# Fitting an antibody to a polar, partly aromatic surface

How can an antibody grip a mostly helical surface where tyrosine rings lie among charged and polar side chains? Covering the rings sheds water, but burying a polar group without a partner costs energy. The target here is a DUF4406 domain-containing protein from Mucilaginibacter.

Target: MITEIQNIAARLAENTQDKPVIYVAGKVTGMDYSEAYNNFKVKQIELEEKGYFVLNPCDLVASDLNNWKREMRVALVALVCARYLALLPNWYLSPGAKLERSLAMILGISIIAD

Starting antibody Fv: VH: QVQLQESGPGLVAPSQSLSITCTVSGFSLTRYGVNWVRQPPGKGLEWLGMIYIAGITQYNSALKSRLSISKDNSKSQVFLKMNSLHTDDTARYYCARDKTGYMDYWGQGTTLTVSS VL: DIVLTQSPASLSASVGETVTITCRASGNVGNLLAWYQQKQGKSPQLLVYYANKLADGVPSRFSGSGSGTQYSLKINSLQPDDFGSYYCQHFKRSPLTFGGGTKLEIK

Folding the sequences together gives this model.
Amino acid sequence: MITEIQNIAARLAENTQDKPVIYVAGKVTGMDYSEAYNNFKVKQIELEEKGYFVLNPCDLVASDLNNWKREMRVALVALVCARYLALLPNWYLSPGAKLERSLAMILGISIIAD
Amino acid sequence: QVQLQESGPGLVAPSQSLSITCTVSGFSLTRYGVNWVRQPPGKGLEWLGMIYIAGITQYNSALKSRLSISKDNSKSQVFLKMNSLHTDDTARYYCARDKTGYMDYWGQGTTLTVSS
Amino acid sequence: DIVLTQSPASLSASVGETVTITCRASGNVGNLLAWYQQKQGKSPQLLVYYANKLADGVPSRFSGSGSGTQYSLKINSLQPDDFGSYYCQHFKRSPLTFGGGTKLEIK
């Protein structure tokens, strides 16, 4: 976990132009990983074209499919560093994305419409 | 400029193991994944597998039991290991930078011959 | 696994002609399809991604089209430098697969 937290900090340090930071949430568990990864990455590219600095959990969370709770804790660290949340269309099928949406609402992290 | 370069043993005996190194420059392995693709002489392209930014790996289902992909981000290197070589594994081996599943930059490739 | 079937396997054409290469997928890959060119003795190079988007530096005489399970690469006004092999590749889900290739030769 310390290594992933260090990776999030290193990623945030790349935001040298002080772009608005946005986190992407959506379904991963129960999908083919390549499909999930592509969904997140396509969204990242779209958001970068709109001037956002993107935190993509697929790139920040080390692979350990048998430890969802640890992965979720790392993902939530990245979420709380963001000003905005973007939801993939499949978010409502993911317990993790539902949690991230709820937390964003409570913390005043702005949720962007498609 | 983005570059990838493969280096490998050239000639290996059957039943032995292959190890090929892909050295990258002009981009970081913390920002891009890498695919491995091979091409037997006079034949088409065959995807072997890839390693994602976060270290997750995926493999060609027919070769999965014999393949291992790993990386060292600090050395800008990606490693392909293949066990239990057969003469059918004779091919040119490429590494290529991943975008969202398509490969925008390719290395020159390195030829592996499994005993003649 | 999604299988990509290219046709024709080989094609002879003259400089200045227009050719079309097809790629059929065994399952829906949407726009998640790329085309590569491989000149003899060289590494593959990306031509088209997302079915119809040209990679940087690719001449506009190349165009990709299609969706779902049927895709085409069209080359207008063939140049001497266009001869070689062409491969489609999907990236819908793992495993990634290539088509069998199309060899484009001088007539």

Numbering is sequential along each chain, not by an antibody scheme. All structures and binding changes come from a model's predictions for each mutant, not from measurements.

## Heavy-chain Arg31 to Tyr, light-chain Tyr50 to Ile

Arg31 pairs with target Glu14, close to the like-charged Arg11. Tyr50 grazes target Asn38 and Val42. Do these mutations damage the interface?

Result: Yes, predicted binding suffers badly. No reliable pose emerges, so contacts cannot show which mutation matters.

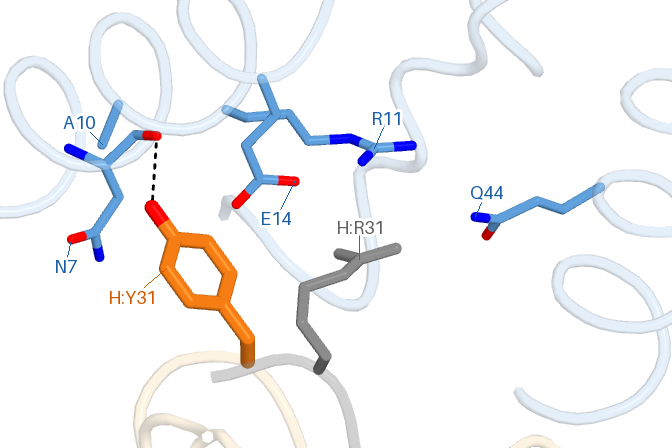
Heavy-chain Arg31 (old, gray) to Tyr (new, orange), near target Arg11 and Glu14 (blue). Throughout, dashed lines are the polar contacts of just the one model drawn; only those that persist from model to model count as bonds in the text.

## Heavy-chain Ile53 to Val and Ile56 to Val

In CDR-H2, Ile53 rests against target Asp59, and Ile56 against target Tyr33 and Ser63. Should shortening both increase affinity?

Result: Yes, an increase is expected, and this becomes the running best. The valines keep Asp59 and Tyr33. Target Ser34 trades hydrogen bonds with heavy-chain Tyr52 and Gln58 for one with the light-chain Ser94 backbone, while heavy-chain Thr100's backbone bonds to target Asn38. Less bulk may let the loops settle better.

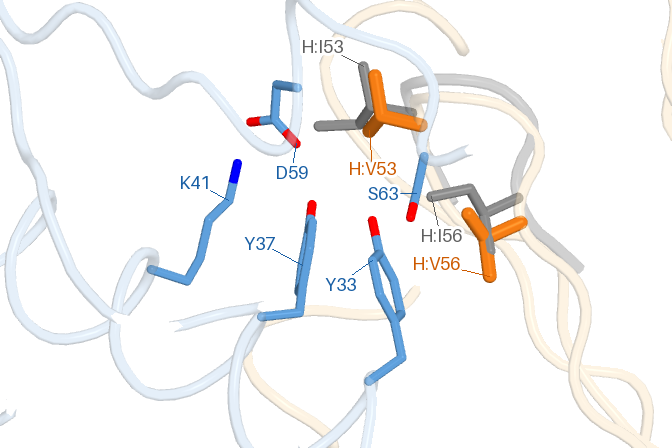
Heavy-chain Ile53 and Ile56 to Val, near target Tyr33, Asp59 and Ser63.

## Heavy-chain Gly101 to Val, light-chain Phe91 to Tyr and Ser94 to Arg

Gly101 skims target Asn38. Phe91's backbone hydrogen-bonds to Asn38, and Ser94's to target Asp32 and Ser34. How does this mutant compare with the running best?

Result: It is predicted to bind worse. Val101 reaches target Lys41 and Tyr91 reaches Ile45, but the antibody shifts and position 94 loses its bonds, possibly through crowding.

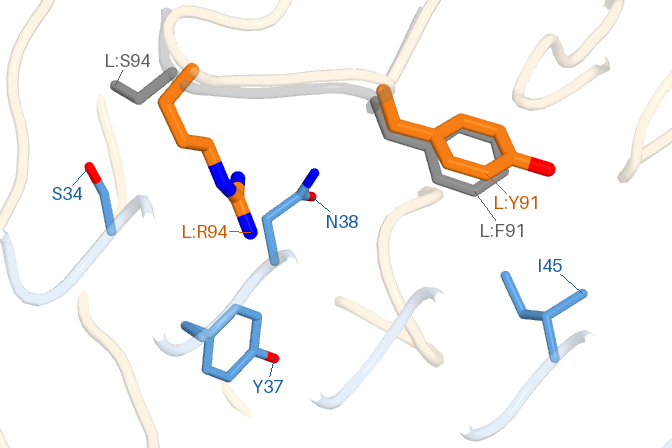
Light-chain Ser94 to Arg and Phe91 to Tyr near target Ser34, Tyr37, Asn38 and Ile45, with the old binder overlaid on the new pose.

## Heavy-chain Gly101 to Glu

This CDR-H3 glycine has only its faint contact with target Asn38. Does glutamate harm the interface?

Result: Yes, binding likely suffers. Glu101 hydrogen-bonds to target Ser34 and meets Tyr37, but backbone bonds from heavy-chain Thr100 and light-chain Ser94 to target Asn38 and Ser34 disappear. Burying a charge may cost more than it returns.

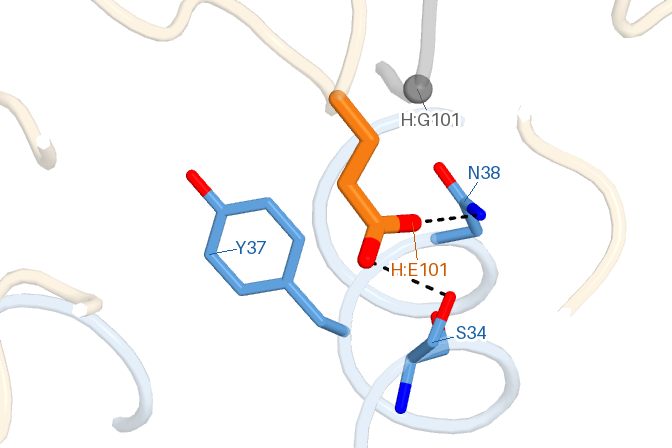
Heavy-chain Gly101 to Glu, near target Ser34, Tyr37 and Asn38.

## Heavy-chain Arg31 to Ser, Tyr52 to Phe and Val56 to Ile

Arg31 pairs with target Glu14, Tyr52 covers target Tyr33, Ser34 and Tyr37, and Val56 touches Tyr33. Is higher affinity expected?

Result: No, a decrease is expected. Phe52 and Ile56 preserve the packing, while Ser31 gives up the salt bridge for a backbone bond to target Lys41. The mutations' shares cannot be separated.

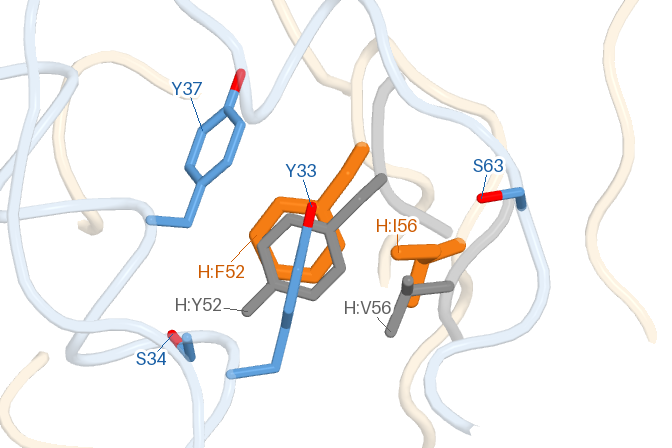
Heavy-chain Tyr52 to Phe and Val56 to Ile, near target Tyr33, Ser34 and Tyr37.

## Heavy-chain Val56 to Ser, light-chain Lys92 to Asn

Val56 lies against target Tyr33, and Lys92 brushes target Glu35. How does the mutant fare against the running best?

Result: Modelled binding is far worse, with no dependable pose. Reduced ring coverage or the lost positive charge might contribute.

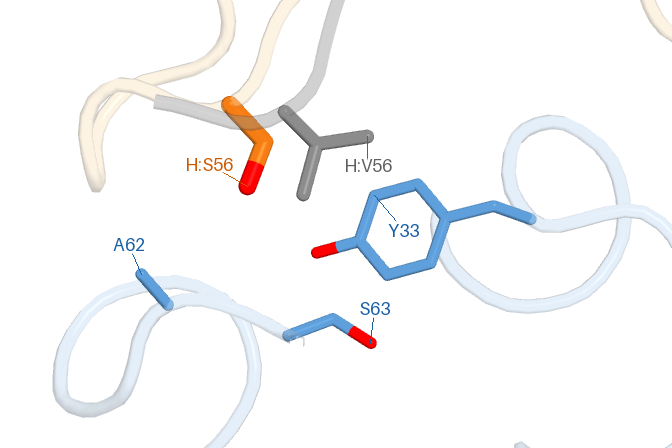
Heavy-chain Val56 to Ser, near target Tyr33, Ala62 and Ser63.

## Heavy-chain Tyr52 to Asp, light-chain Arg93 to Tyr and Ser94 to Ala

Tyr52 spans target Tyr33, Ser34 and Tyr37. Arg93 grazes target Asp32 and Ser34, which Ser94's backbone hydrogen-bonds. Is the interface damaged?

Result: Yes, predicted binding falls sharply, and the model cannot place the antibody confidently. A short acid seems poorly suited to covering two rings, though it is not tested alone.

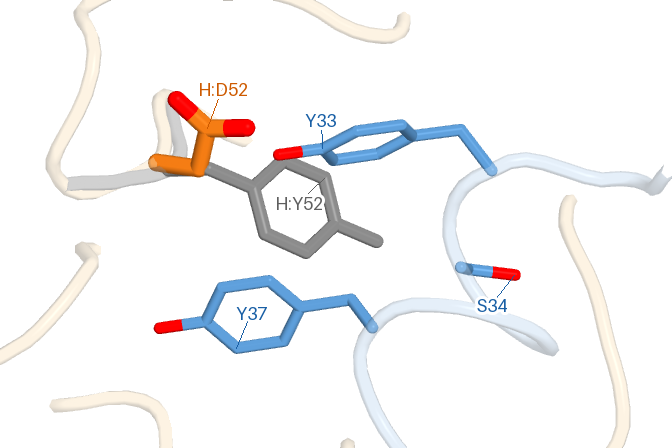
Heavy-chain Tyr52 to Asp, overlaid on the earlier pose near target Tyr33, Ser34 and Tyr37.

## Heavy-chain Gly101 to Asn

Gly101 still only skims target Asn38. Should asparagine raise affinity?

Result: Yes, an increase is expected, and Asn101 is carried forward. It hydrogen-bonds to target Asn38 and the Ser34 backbone. Heavy-chain Tyr52 regains its Ser34 bond, and heavy-chain Ala54 bonds backbone to backbone with target Ser63. The same backbone bonds vanish as with glutamate, but a shorter, neutral amide apparently repays them.

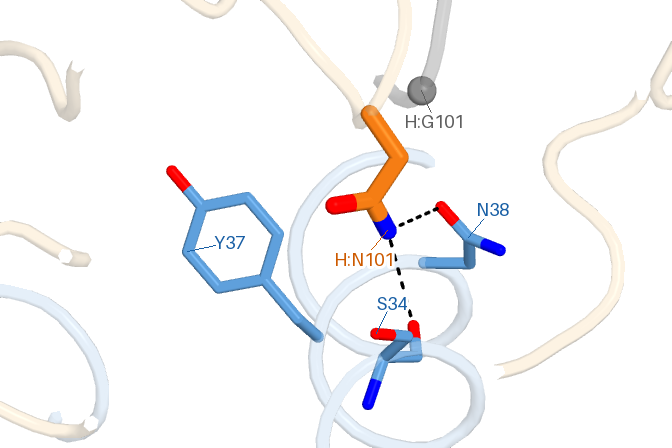
Heavy-chain Gly101 to Asn, near target Ser34, Tyr37 and Asn38.

## Heavy-chain Val56 to Met, light-chain Ser94 to Tyr

Val56 contacts target Tyr33, and Ser94's backbone bonds to target Asp32. How does this mutant compare?

Result: It is predicted to bind far worse. Met56 additionally reaches target Ser63 and Tyr94 meets Ser34, but hydrogen bonds to target Asp32, Ser34, Asn38 and Ser63 are lost. The bulk probably displaces polar partners.

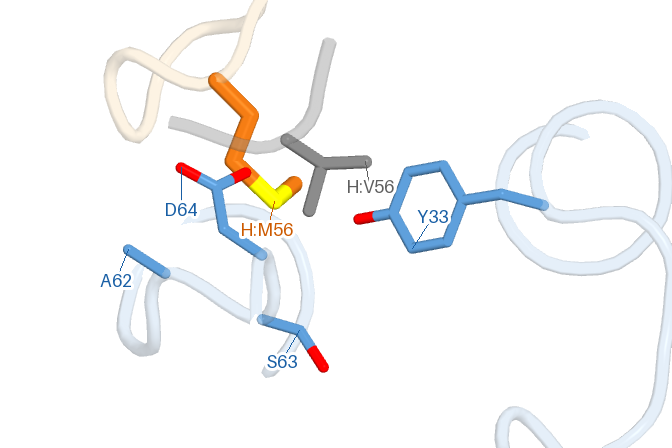
Heavy-chain Val56 to Met, near target Tyr33, Ala62 and Ser63.

## Heavy-chain Tyr52 to Arg and Ala54 to Ile, light-chain Arg93 to Ser

Tyr52 covers target Tyr33 and Tyr37 and bonds to Ser34. Ala54's backbone holds target Ser63, and Arg93 leans on target Asp32. Does the interface suffer?

Result: Yes, binding likely weakens. Arg52 keeps most contacts, and Ile54 spreads along target Cys58 to Ala62. However, the Ser63 bond goes and Ser93 scarcely reaches Asp32, which may outweigh the added packing.

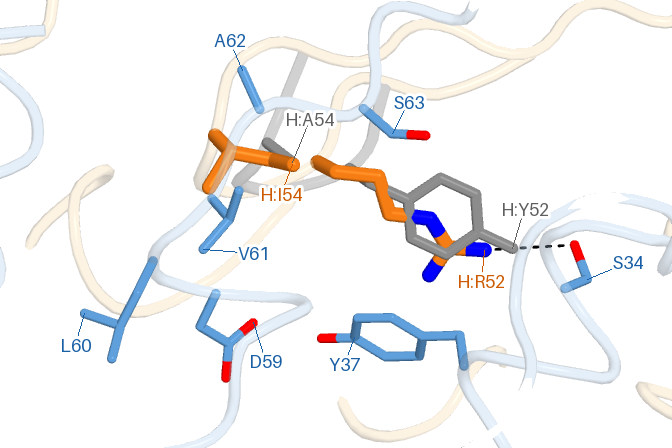
Heavy-chain Ala54 to Ile and Tyr52 to Arg, near target Tyr37 and Asp59 to Ser63.

## Heavy-chain Lys99 to Leu, light-chain Arg93 to Ile

Lys99 grazes target Tyr37, and Arg93 rests on target Asp32. Is an affinity gain expected?

Result: No, a decrease is expected. Leu99 remains marginal, while Ile93 touches target Asp32 and Glu35. A hydrocarbon between two acids is a plausible mismatch.

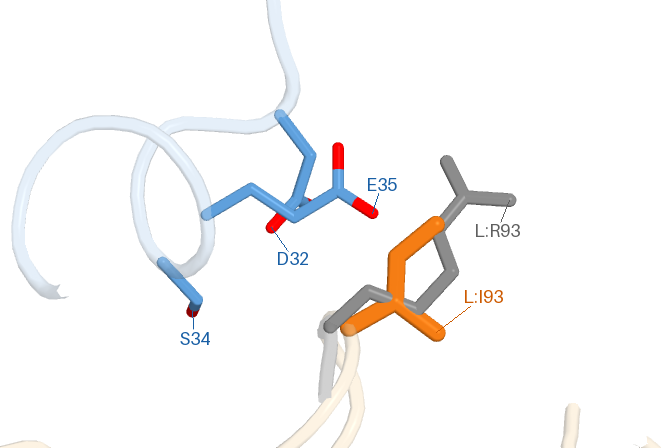
Light-chain Arg93 to Ile, near target Asp32, Ser34 and Glu35.

## Heavy-chain Asp98 to Lys

Asp98 hardly reaches target Tyr37. How does reversing its charge compare with the running best?

Result: Predicted binding is comparable, and Asp98 stays. Lys98 is equally peripheral. Light-chain Lys92 loses its salt bridge with target Glu35, but new contacts, including heavy-chain Gln58's bond to target Asp32, may compensate.

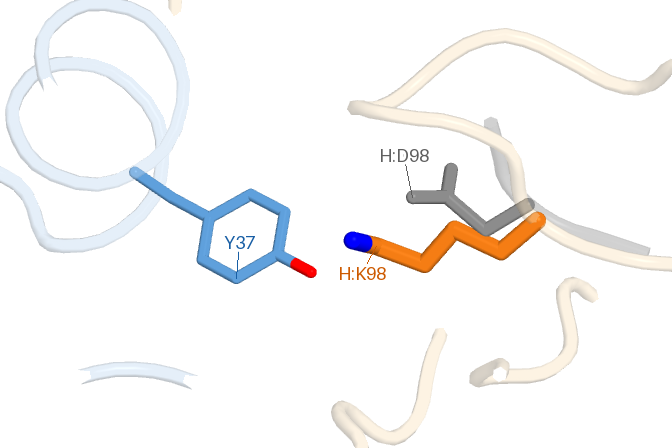
Heavy-chain Asp98 to Lys, near target Tyr37.

## Heavy-chain Val56 to Asn

Val56 sits against target Tyr33. Does an amide here damage the interface?

Result: No, binding likely holds, though Val56 stays. Asn56 hydrogen-bonds to Tyr33 and touches target Ala62, perhaps offsetting lost bonds to target Ser63 and Asn38.

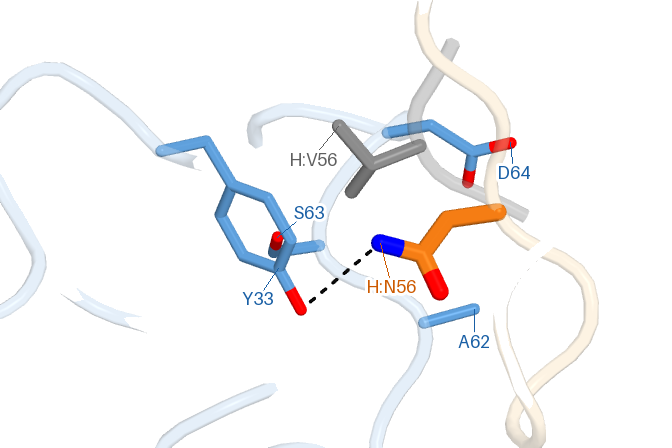
Heavy-chain Val56 to Asn, near target Tyr33, Ala62 and Ser63.

## Heavy-chain Thr30 to Asp and Arg31 to Tyr, light-chain Arg93 to Asn

Thr30 skims target Asp59, Arg31 pairs with target Glu14, and Arg93 touches target Asp32. Should affinity rise?

Result: No, no change is expected, and the running best stands. Asp30 and Asn93 make little contact, while Tyr31 hydrogen-bonds to Glu14. Tyr31's tolerance here casts suspicion on the first mutant's light-chain Tyr50 to Ile, although the backgrounds differ.

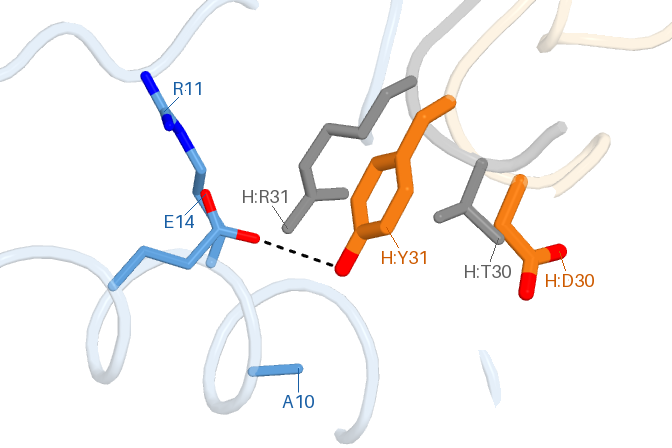
Heavy-chain Arg31 to Tyr and Thr30 to Asp, near target Ala10, Arg11 and Glu14.

## Light-chain Phe91 to Val

Phe91 hydrogen-bonds to target Asn38 through its backbone. How does the smaller residue compare?

Result: Modelled binding is comparable, and Phe91 stays. Val91 makes the same bond, which probably explains why the ring is dispensable.

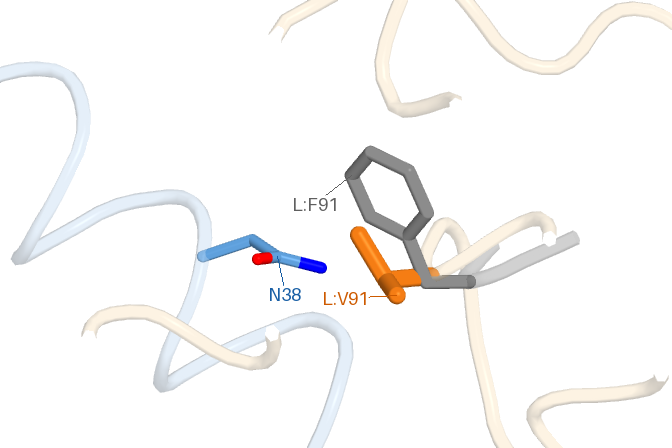
Light-chain Phe91 to Val, near target Asn38.

## Heavy-chain Thr100 to Val and Met103 to Phe, light-chain Leu32 to Phe

Thr100 lies against target Asn38 and Lys41, Met103 has no lasting target contact, and Leu32 grazes Asn38. Do these mutations hurt the interface?

Result: No, they likely benefit binding, and all are carried forward. Val100 packs against target Tyr37 and Lys41, and Phe32 covers target Asn38 and Val42, while Phe103 still makes no steady contact. Better nonpolar coverage of the helix is plausible, but no mutation earns individual credit.

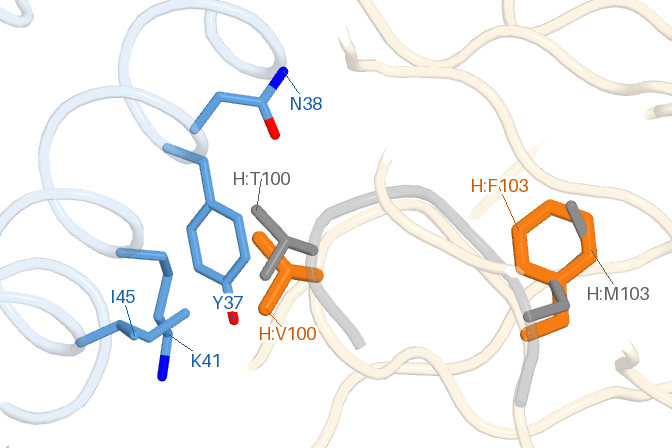
Heavy-chain Thr100 to Val and Met103 to Phe, near target Tyr37, Asn38 and Lys41.

## Heavy-chain Val56 to Gly

Val56 still contacts target Tyr33. Should removing its side chain increase affinity?

Result: No, a decrease is expected. Gly56 leaves Tyr33, and neighboring heavy-chain contacts with target Ser34, Asp59 and Ser63 lapse. A side chain here likely both engages the ring and steadies the loop.

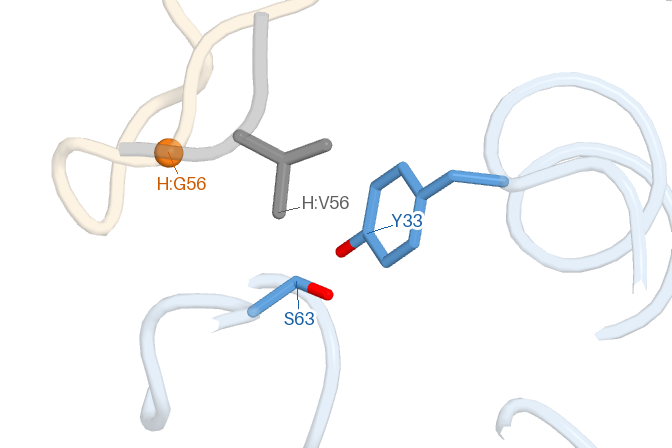
Heavy-chain Val56 to Gly, near target Tyr33 and Ser63.

## Light-chain Phe32 to Thr and Lys92 to Ser

Phe32 covers target Asn38 and Val42. Lys92 pairs with target Glu35, and its backbone bonds to Asn38. How does this mutant compare with the running best?

Result: It is predicted to bind far worse. Both replacements scarcely reach the target, and heavy-chain Asn101 loses its Asn38 bond. Removing packing and charge pairing together probably loosens the hold on this helix.

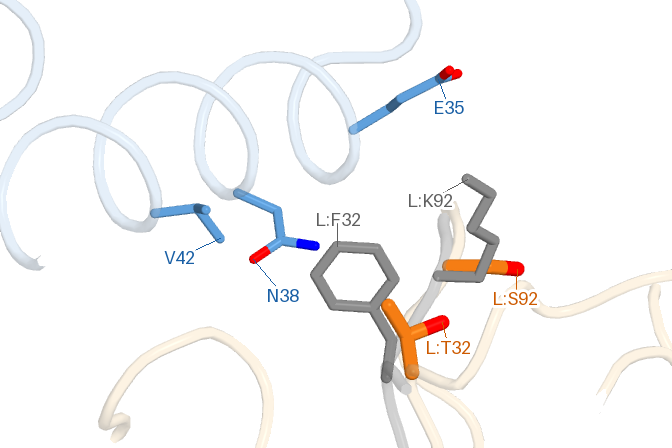
Light-chain Lys92 to Ser and Phe32 to Thr, near target Glu35, Asn38 and Val42.

## What the target wants

The overall best carries heavy-chain Val53, Val56, Val100, Asn101 and Phe103, plus light-chain Phe32. It has a confidently modelled interface and is predicted to bind far better than the start.

Final design: VH: QVQLQESGPGLVAPSQSLSITCTVSGFSLTRYGVNWVRQPPGKGLEWLGMIYVAGVTQYNSALKSRLSISKDNSKSQVFLKMNSLHTDDTARYYCARDKVNYFDYWGQGTTLTVSS VL: DIVLTQSPASLSASVGETVTITCRASGNVGNFLAWYQQKQGKSPQLLVYYANKLADGVPSRFSGSGSGTQYSLKINSLQPDDFGSYYCQHFKRSPLTFGGGTKLEIK

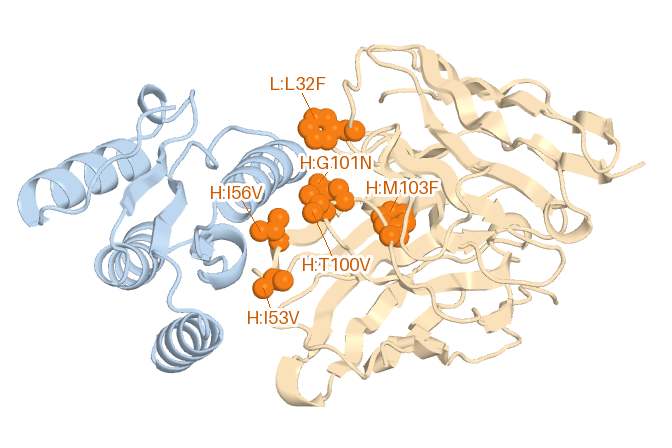
The final complex, with the target pale blue, the binder pale orange and changed side chains as orange spheres.

The predictions center on the target stretch from Asp32 to Val42. They favor a neutral amide at heavy-chain 101 for target Ser34 and Asn38, and a modest side chain, Val or Asn, at heavy-chain 56 for target Tyr33. With less certainty, since these positions change only alongside others, they favor Tyr at heavy-chain 52, Val at heavy-chain 53 and 100, and Phe at light-chain 32 for packing. They also lean toward Lys at light-chain 92 near target Glu35, and a hydrogen-bond donor at heavy-chain 31 for target Glu14.

They disfavor Glu at heavy-chain 101 and Gly at heavy-chain 56. More tentatively, they warn against hydrocarbon at light-chain 93, and against bulk at light-chain 94 or heavy-chain 54, where extra packing comes at the expense of backbone hydrogen bonds.